# Nanobody recognition of TonB

The target is the protein TonB from Chromatiaceae.

Target sequence: MHAGTTPSKRTESRTEQTGVDRPARPIAGNPPPRYPRRARRQGVEGRVLIRVVVGADGRVGATTLIESSGHRLLDDAALRAVARWRFAPAWQAGRAVAAQLTVPVIFRLESG

Starting nanobody, numbered sequentially along the chain, as is the target: QVQLVESGGGLVQAGGSLRLSCAASGIIFDIDTVGWYRQAPGKERELVAGIFFDDGTKYYADSVKGRFTISRDNAKNTVYLQMNSLKPEDTAVYYCAAGNEDDPFDNYWGQGTQVTVSS

Computed backbone of the complex, before any changes:
């Protein structure tokens, strides 16, 4: 069972971006975080909210934990995963610009 | 439930061109973005190009900008990667990934197609 989403589950909405004409948008292919072994073994689930800065090059720069899942293992796994994400960058006034968004990461244990 | 099949790879001399296809079948209603990735031996998989279906927004990695073009044929459920002015450094297995922008972790991947550019 993978962290993040499943087709049969409610999808968390991503944060709106402010101050730009076109928001940064995640391109298909970003891998989900690995469910930490210890957390899976202990049956730990949760949701992590992370503010990310997406640079003008579409890469994630700074990440900030906005809302902890209550479990450090899940928080750390989520931070590592979103740091590697790729985006089409935000645009303002005809140029790619850095922008911030909040990304929810959900850890659930289910068979599907 | 969604199957992606890449095709169009092969052996080509430097300076040549290839057109890769990513054909989607199955339950594709929720697919609204596709990315092309490549992976050379011993290297991490890297994003090459992406497209969003709603407004046609496209993204290109700096290393391929001006040489590669991503496009979509909605009638055939196929996304293309036209690769011109190929260089030996473009040698890799090319993969397409399809997903929904609102569920970025729920992606489908093809099996890959080999592109080899000889000097």
């Amino acid at each position: 069972m993978h962290a993040g989403t499943t087709p049969s589950k409610r999808t968390e909405s991503r944060t709106e971006q402010t101050g730009v004409d076109r928001p940064a948008r995640p391109i298909a292919g970003n891998p989900p975080p690995r469910y930490p072994r210890r957390a899976r073994r202990q049956g730990v689930e949760g949701r992590v909210l992370i503010r990310v800065v997406v640079g003008a090059d579409g890469r994630v720069g700074a990440t900030t934990l906005i809302e902890s899942s209550g479990h450090r293992l899940l928080d750390d796994a989520a931070l590592r995963a979103v740091a590697r994400w790729r985006f089409a960058p935000a645009w303002q006034a005809g140029r790619a610009v850095a922008a911030q968004l909040t990304v929810p990461v959900i850890f659930r244990l289910e068979s599907g | 439930q969604v199957q992606l099949v890449e095709s169009g790879g092969g052996l080509v001399q430097a300076g040549g061109s290839l057109r890769l296809s990513c054909a989607a079948s199955g339950i594709i209603f929720d697919i609204d973005t596709v990315g092309w990735y490549r992976q050379a031996p011993g290297k991490e998989r890297e994003l090459v190009a992406g497209i969003f279906f709603d407004d046609g927004t496209k993204y290109y990695a700096d290393s391929v900008k001006g040489r590669f073009t991503i496009s979509r044929d909605n009638a055939k459920n196929t996304v293309y990667l036209q690769m011109n002015s190929l260089k030996p450094e473009d040698t890799a297995v090319y993969y397409c990934a399809a997903g929904n922008e609102d569920d970025p972790f729920d992606n489908y991947w093809g099996q890959g197609t080999q592109v080899t550019v000889s000097s």

All structures and outcomes described here are model predictions, and none comes from an experiment.

## 1. D102S

D102, in the binder's CDR3, forms a salt bridge with target R14. If D102S is tested, it should come out level with the starting design, which remains the incumbent. The serine only grazes target R10 and T11, so the salt bridge appears dispensable.

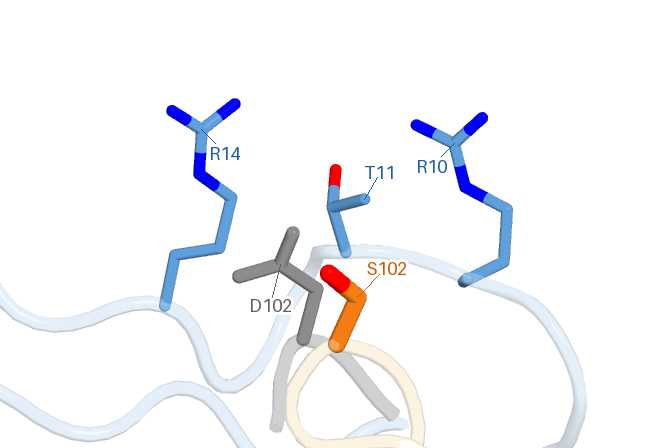
D102S and target R10, T11 and R14, with the old side chain in gray, the new one in orange and target residues in blue. In every panel, a dashed line is a polar contact in that particular model; the text goes by what most predictions agree on, which may be fewer bonds.

## 2. D102N and D106K

Both mutations replace CDR3 aspartates: D102 pairs with target R14, while D106 has no steady partner. The predicted verdict is a gain, and this candidate becomes the incumbent. N102 packs against target R10, and K106 brushes target M1 and H2. These light contacts do not explain the gain, and neither mutation can be credited alone.

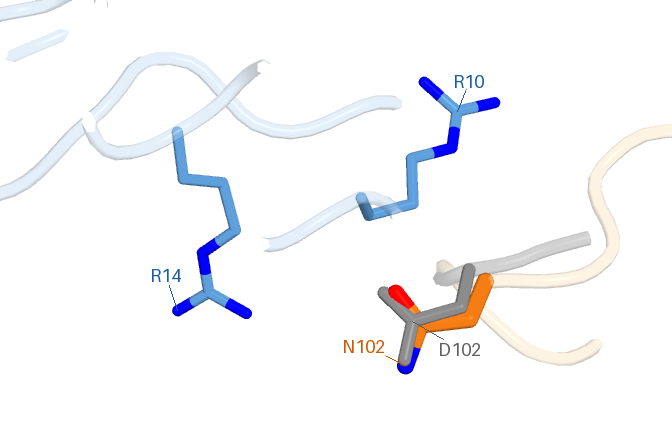
D102N with target R10 and R14.

## 3. F52Y, Y59F and G99A

In CDR2, F52 packs against target R25, P26, I27 and A88, while Y59 lies on target I27 and A88 and hydrogen-bonds to R86. G99 of CDR3 grazes target A28. This variant is predicted to bind far less strongly than the incumbent. No reliable pose emerges, so contacts cannot show whether the added hydroxyl, the removed hydroxyl or the new methyl is responsible.

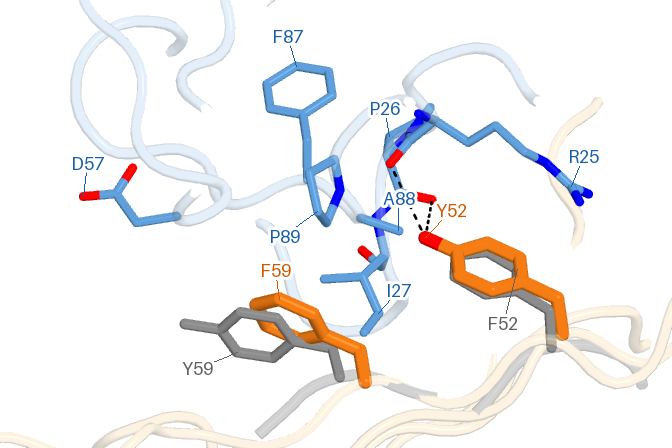
F52Y and Y59F with target R25, P26, I27, A88 and nearby residues.

## 4. T57S

T57 of CDR2 hydrogen-bonds to target R22. If tested, T57S should finish even with the incumbent, and it is not kept. The serine bonds to target R25 instead, and binder N102 loses its packing on target R10. Exchanging one arginine partner for another seems to change little.

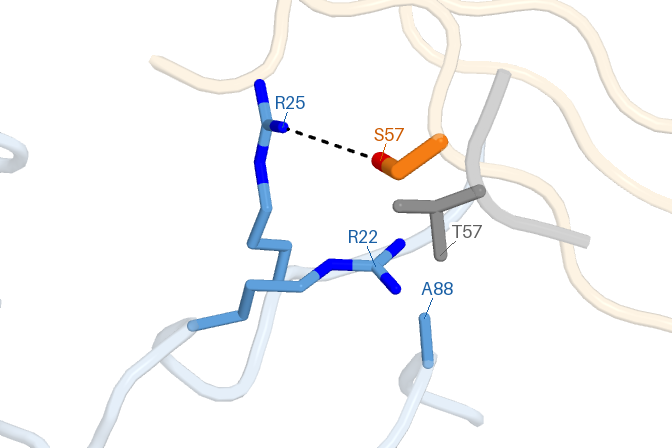
T57S with target R22, R25 and A88.

## 5. K106N

K106 of CDR3 lightly touches target M1 and H2. The computed verdict on K106N is neutral, so the lysine stays. Asparagine finds no steady partner, and binder N102 again leaves target R10. These contacts near the target's N-terminus probably contribute little.

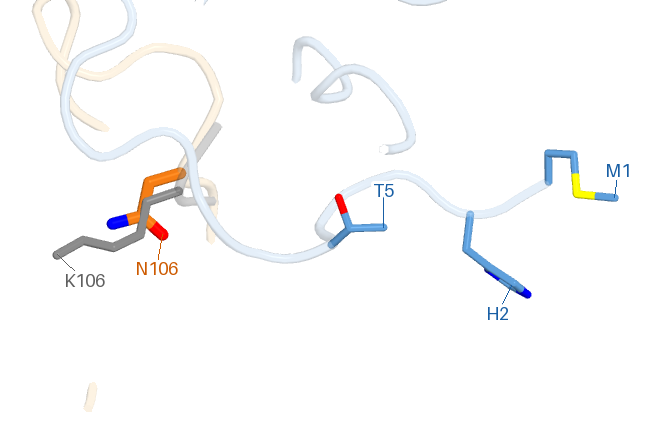
K106N with target M1, H2 and T5.

## 6. V34I and N107S

V34 of CDR1 grazes target I27 and A28. N107 of CDR3 packs on target G29 and hydrogen-bonds to the backbone of G29 and N30. The modelled variant seems to bind less strongly than the incumbent. I34 merely brushes A28, and S107 keeps only the bond to G29. Serine may be too short to bridge both backbone sites, although the bulkier isoleucine could share the blame.

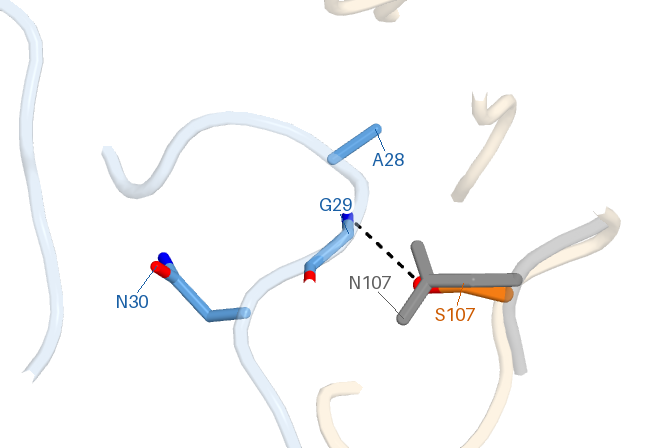
N107S with target A28, G29 and N30.

## 7. N102A and K106R

In CDR3, N102 rests on target R10, and K106 brushes target M1 and H2. In a test, this candidate should draw level with the incumbent, which stays. A102 grazes target P7 and R10, R106 has no steady contact, and binder P104 gains packing on target P26. The asparagine's amide appears unnecessary.

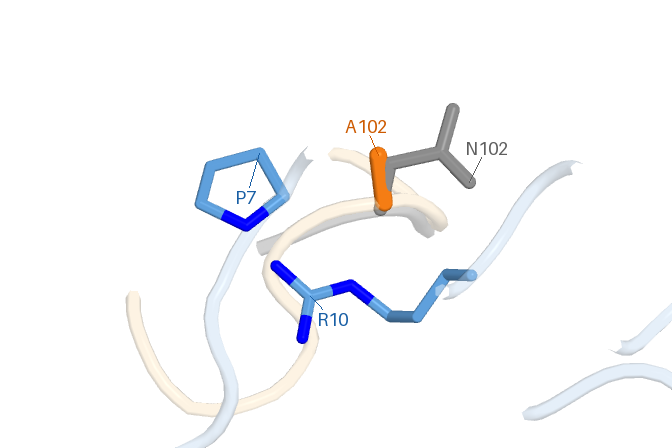
N102A with target P7 and R10.

## 8. F52A, A98G and D103N

F52 of CDR2 covers target R25, P26, I27 and A88. In CDR3, A98 grazes target A28, and D103 grazes target T5 and T6. The predicted verdict is a heavy loss. The pose shifts and A52 reaches only R25, while G98 and N103 make only faint contacts. Binder T33 trades packing on A28 for a hydrogen bond to its backbone. Losing the aromatic ring's broad surface is the likeliest cause, though it is not isolated.

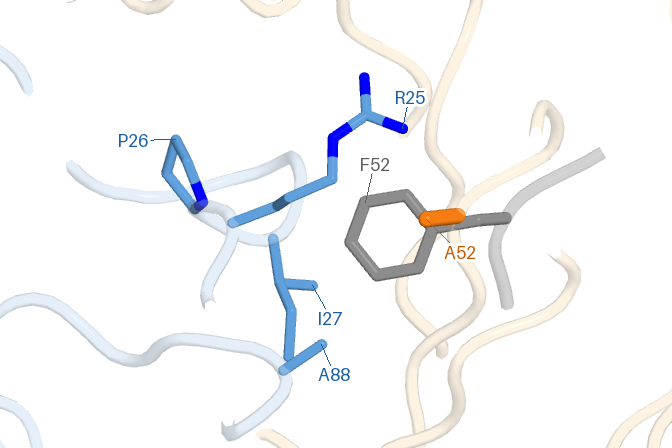
F52A with target R25, P26, I27 and A88.

## 9. F105G

F105 of CDR3 packs against target P32, P33, W85 and V105. The F105G variant is predicted to bind more strongly, and it becomes the incumbent.

Glycine only skims target N30, P31, P32 and W85, but the pose shifts. Binder D103 now packs on target I106 and forms a salt bridge with R108, and binder P104 packs on target P26. Binder L47 and Y59 let go of target R86, and binder N102 leaves target R10. Removing the ring, or adding glycine's backbone freedom, probably lets CDR3 settle against the target's strand. A side chain can be well packed and still hold its neighbours away from better partners.

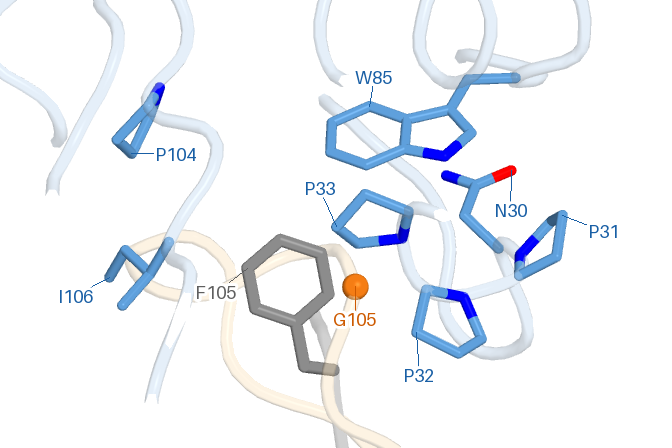
F105G with target N30, P31, P32, P33, W85, P104 and I106.

## 10. I31S, F52L and D103N

I31 of CDR1 has no steady contact. F52 of CDR2 spans target R25, P26, I27 and A88, and D103 of CDR3 lies on target I106 and pairs with R108. If tested, this candidate should fall behind the incumbent. S31 remains out of contact, L52 touches only R25, and N103 keeps I106 but loses the salt bridge. Leucine seems a poor substitute for a flat ring, but the missing charge could matter as much.

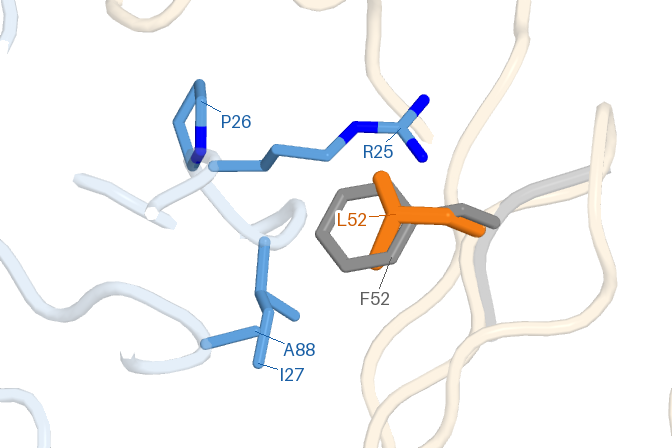
F52L with target R25, P26, I27 and A88.

## 11. N102T, D103L and N107T

All three mutations lie in CDR3. N102 grazes target T11, P104 and I106, D103 engages target I106 and R108, and N107 bonds to the target backbone at G29 and N30. The computed verdict is a large loss. T102 just brushes target P104. L103 loses the salt bridge and hardly meets I106, while T107 still packs on G29 but bonds only to N30. Giving up both polar interactions together plausibly loosens the loop.

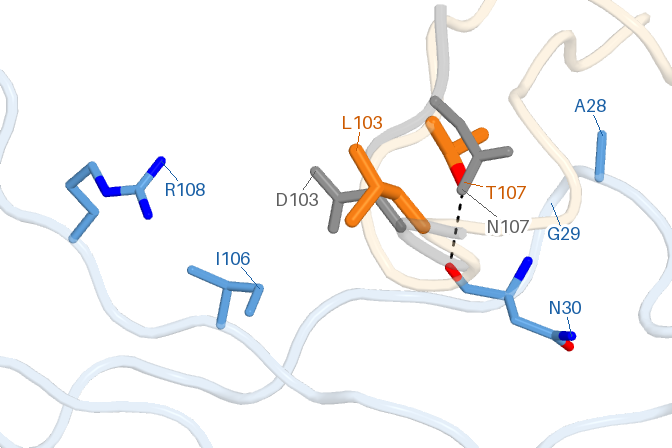
N107T and D103L with target A28, G29, N30, I106 and R108.

## 12. T33V, T57V and N102S

T33 of CDR1 packs on target A28, T57 of CDR2 now packs on target R22, and N102 of CDR3 grazes target T11, P104 and I106. Binding is predicted to be stronger than the incumbent's, and all three mutations are carried forward.

Each valine keeps its threonine's partner, S102 brushes target P104 and I106, and binder Y59 gains a hydrogen bond to the backbone of target A28. Valine resembles threonine in shape, with a methyl replacing the hydroxyl. That may suit sites where the residue packs without hydrogen-bonding, though the individual contributions are unresolved.

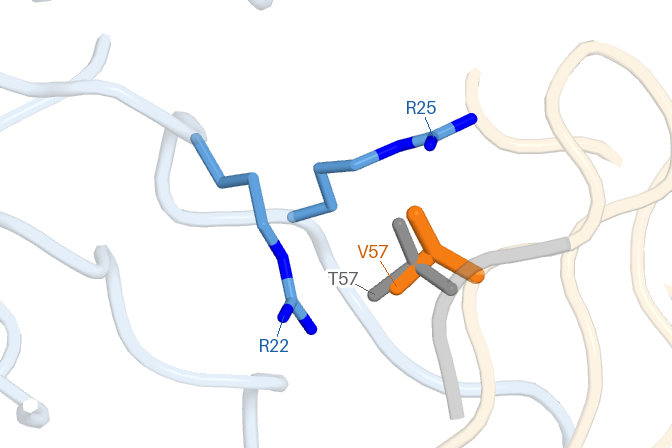
T57V with target R22 and R25.

## 13. V34S, G35D and G105L

V34 and G35 of CDR1 lightly touch target A28, and G105 of CDR3 skims target N30, P31, P32 and W85. If tested, this candidate should trail the incumbent by a wide margin.

The pose shifts. S34 still grazes A28, and L105 packs on P32. D35 packs on target I27 and A28 and bonds to the backbone of A28 and G29, but binder Y37 and Y59 lose their own bonds to A28. The aspartate may displace the tyrosines and pay a price for burying its charge. Leucine may also restore unwelcome bulk at position 105.

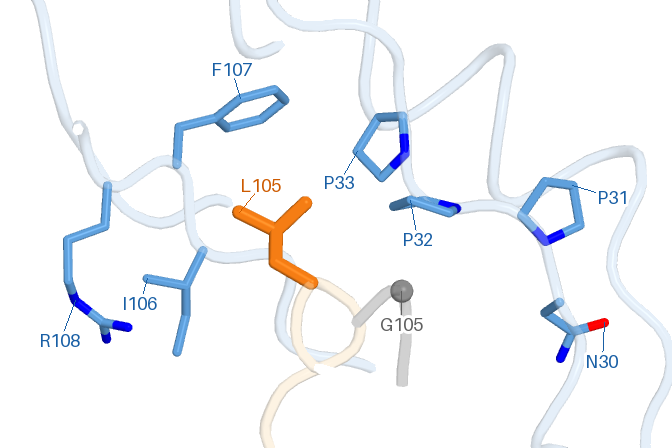
G105L with target N30 to P33 and I106 to R108.

## 14. D54S and K106N

D54 of CDR2 forms a salt bridge with target R25, while K106 of CDR3 now sits near the like charge of target R108. The predicted verdict is neutral, and neither mutation is kept. S54 hydrogen-bonds to R25, N106 grazes R108, and binder E101 loses its packing on target P26. Binder D55 and E101 still pair with R25, perhaps making a third acid redundant. Alternatively, reduced repulsion at 106 may offset a loss at 54.

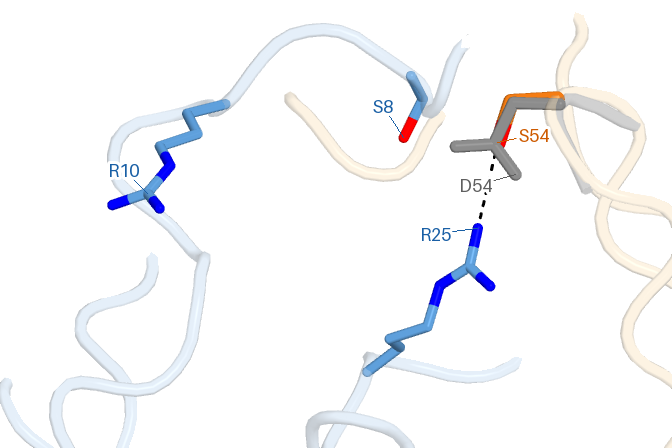
D54S with target S8, R10 and R25.

## 15. D32E

D32 of CDR1 has no steady contact with the target. The D32E variant is expected to bind about as strongly as the incumbent, which stays. Glutamate finds no partner either, so its extra reach apparently adds nothing.

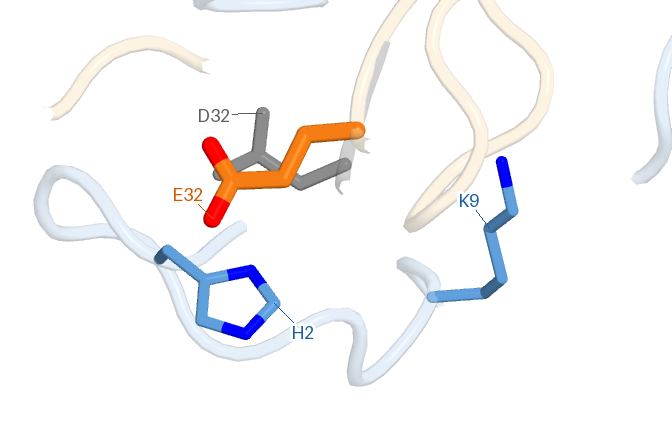
D32E with target H2 and K9.

## 16. K106H

K106 of CDR3 places its positive charge close to target R108. If tested, K106H should match the incumbent, and the lysine is retained. Histidine makes no steady contact. Removing the close charge pairing brings no benefit, which suggests that the repulsion is mild.

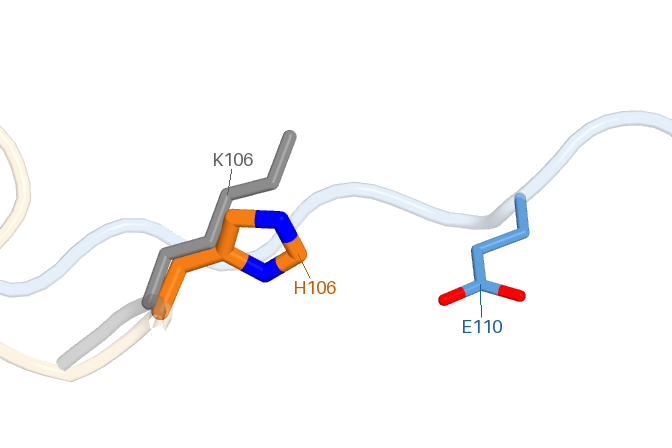
K106H with target E110.

## 17. F52Y and E101I

F52 of CDR2 packs on target R25, P26 and A88. E101 of CDR3 packs on R25 and P26 and forms a salt bridge with R25. The computed verdict is neutral, leaving the incumbent in place.

Y52 preserves the ring's packing and adds hydrogen bonds to the backbone of R25 and P26. I101 keeps only P26, and binder Y59 loses its packing on A88. The new bonds may balance these losses, or both mutations may matter little. Tyrosine can evidently fit here, which points toward Y59F or G99A as the trouble in candidate 3.

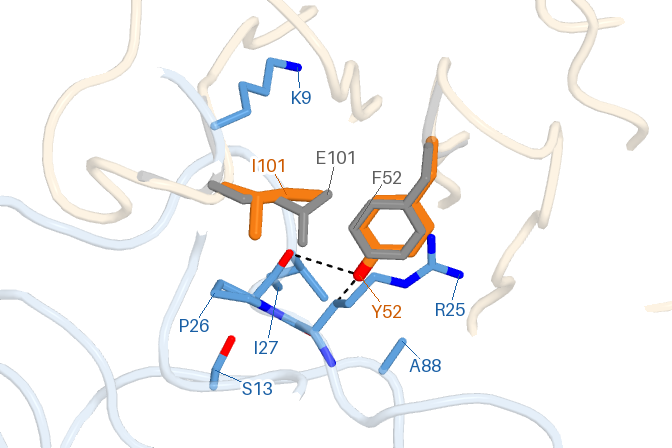
F52Y and E101I with target R25, P26, I27, A88 and nearby residues.

## 18. F52Y and N107H

F52 of CDR2 rests on target R25, P26 and A88, and N107 of CDR3 bonds to the target backbone at G29 and N30. In the model, this variant seems to bind less strongly than the incumbent. Y52 makes the same contacts as in candidate 17. H107 packs more widely, on target G29, N30 and P31, but bonds only to N30. Histidine is the likelier culprit: like serine and threonine, it keeps just one of asparagine's backbone partners.

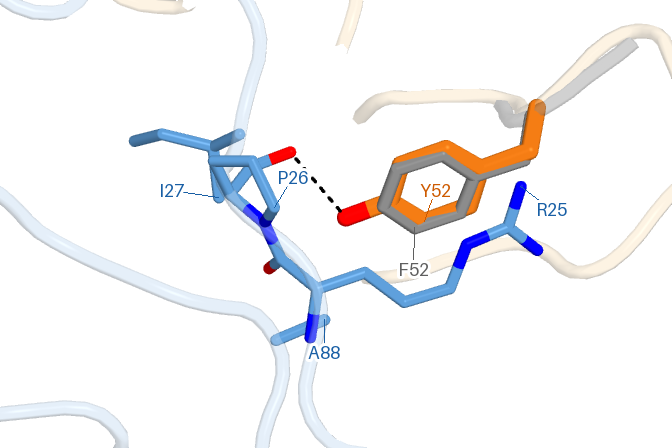
F52Y with target R25, P26, I27 and A88.

## 19. A97G, S102T and P104N

In CDR3, A97 grazes target A28 and G29, and S102 grazes target P104 and I106. The binder's own P104 packs on target P26, W85 and P104. If tested, this candidate should land far behind the incumbent.

G97 brushes only A28, and T102 keeps the serine's light contacts. N104 abandons the proline's partners to pack on target I106 and bond to its backbone. Binder E101 also loses its packing on P26, and binder N107 its bond to G29. Proline probably both fills a nonpolar patch and stiffens the loop, although the new glycine could add to the damage.

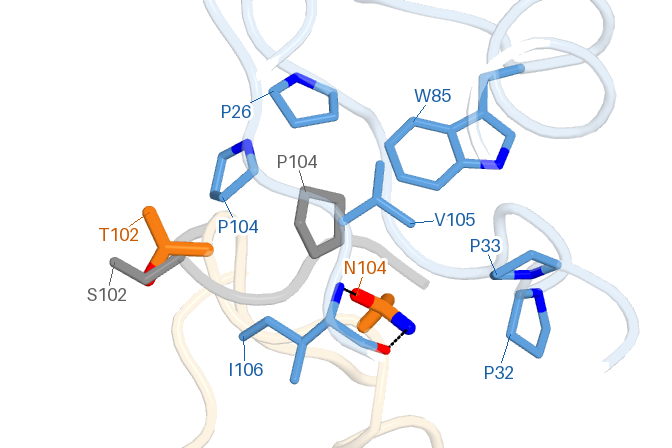
P104N and S102T with target P26, W85, P104, I106 and nearby residues.

## What TonB asks of a binder

The best design is candidate 12, which differs from the start by T33V, T57V, D102S, F105G and D106K. It is predicted to bind far better than the starting nanobody, with a confidently modelled interface.

Final sequence: QVQLVESGGGLVQAGGSLRLSCAASGIIFDIDVVGWYRQAPGKERELVAGIFFDDGVKYYADSVKGRFTISRDNAKNTVYLQMNSLKPEDTAVYYCAAGNESDPGKNYWGQGTQVTVSS

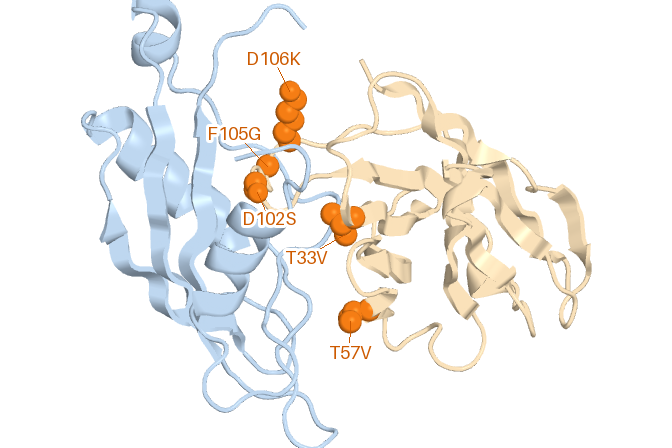
The final complex, with the target in pale blue, the binder in pale orange and side chains that differ from the start as orange spheres.

The predictions favor a binder that grips the target loop from R25 to N30 through close packing and backbone hydrogen bonds. An aromatic ring at binder position 52 covers target R25, P26 and A88. Binder Y37 and Y59 bond to the backbone of target A28, and N107 bridges target G29 and N30. Binder L47 and W109 pack on target I27 and G29, respectively, while valines at 33 and 57 suit target A28 and R22.

In CDR3, the predictions favor aspartate at 103 to pair with target R108, proline at 104 to lie on target P26, W85 and P104, and glycine at 105. Binder D54, D55 and E101 surround target R25, though losing the acid at either 54 or 101 is tolerated in the combinations tried. Binder positions 32, 102 and 106 appear permissive.

The predictions discourage bulk at binder position 105, an acid at 35, a non-aromatic residue at 52, and replacement of binder D103, P104 or N107. Apart from the case for glycine at 105, these warnings rest on candidates with several mutations, so the blame assigned to each position remains an inference.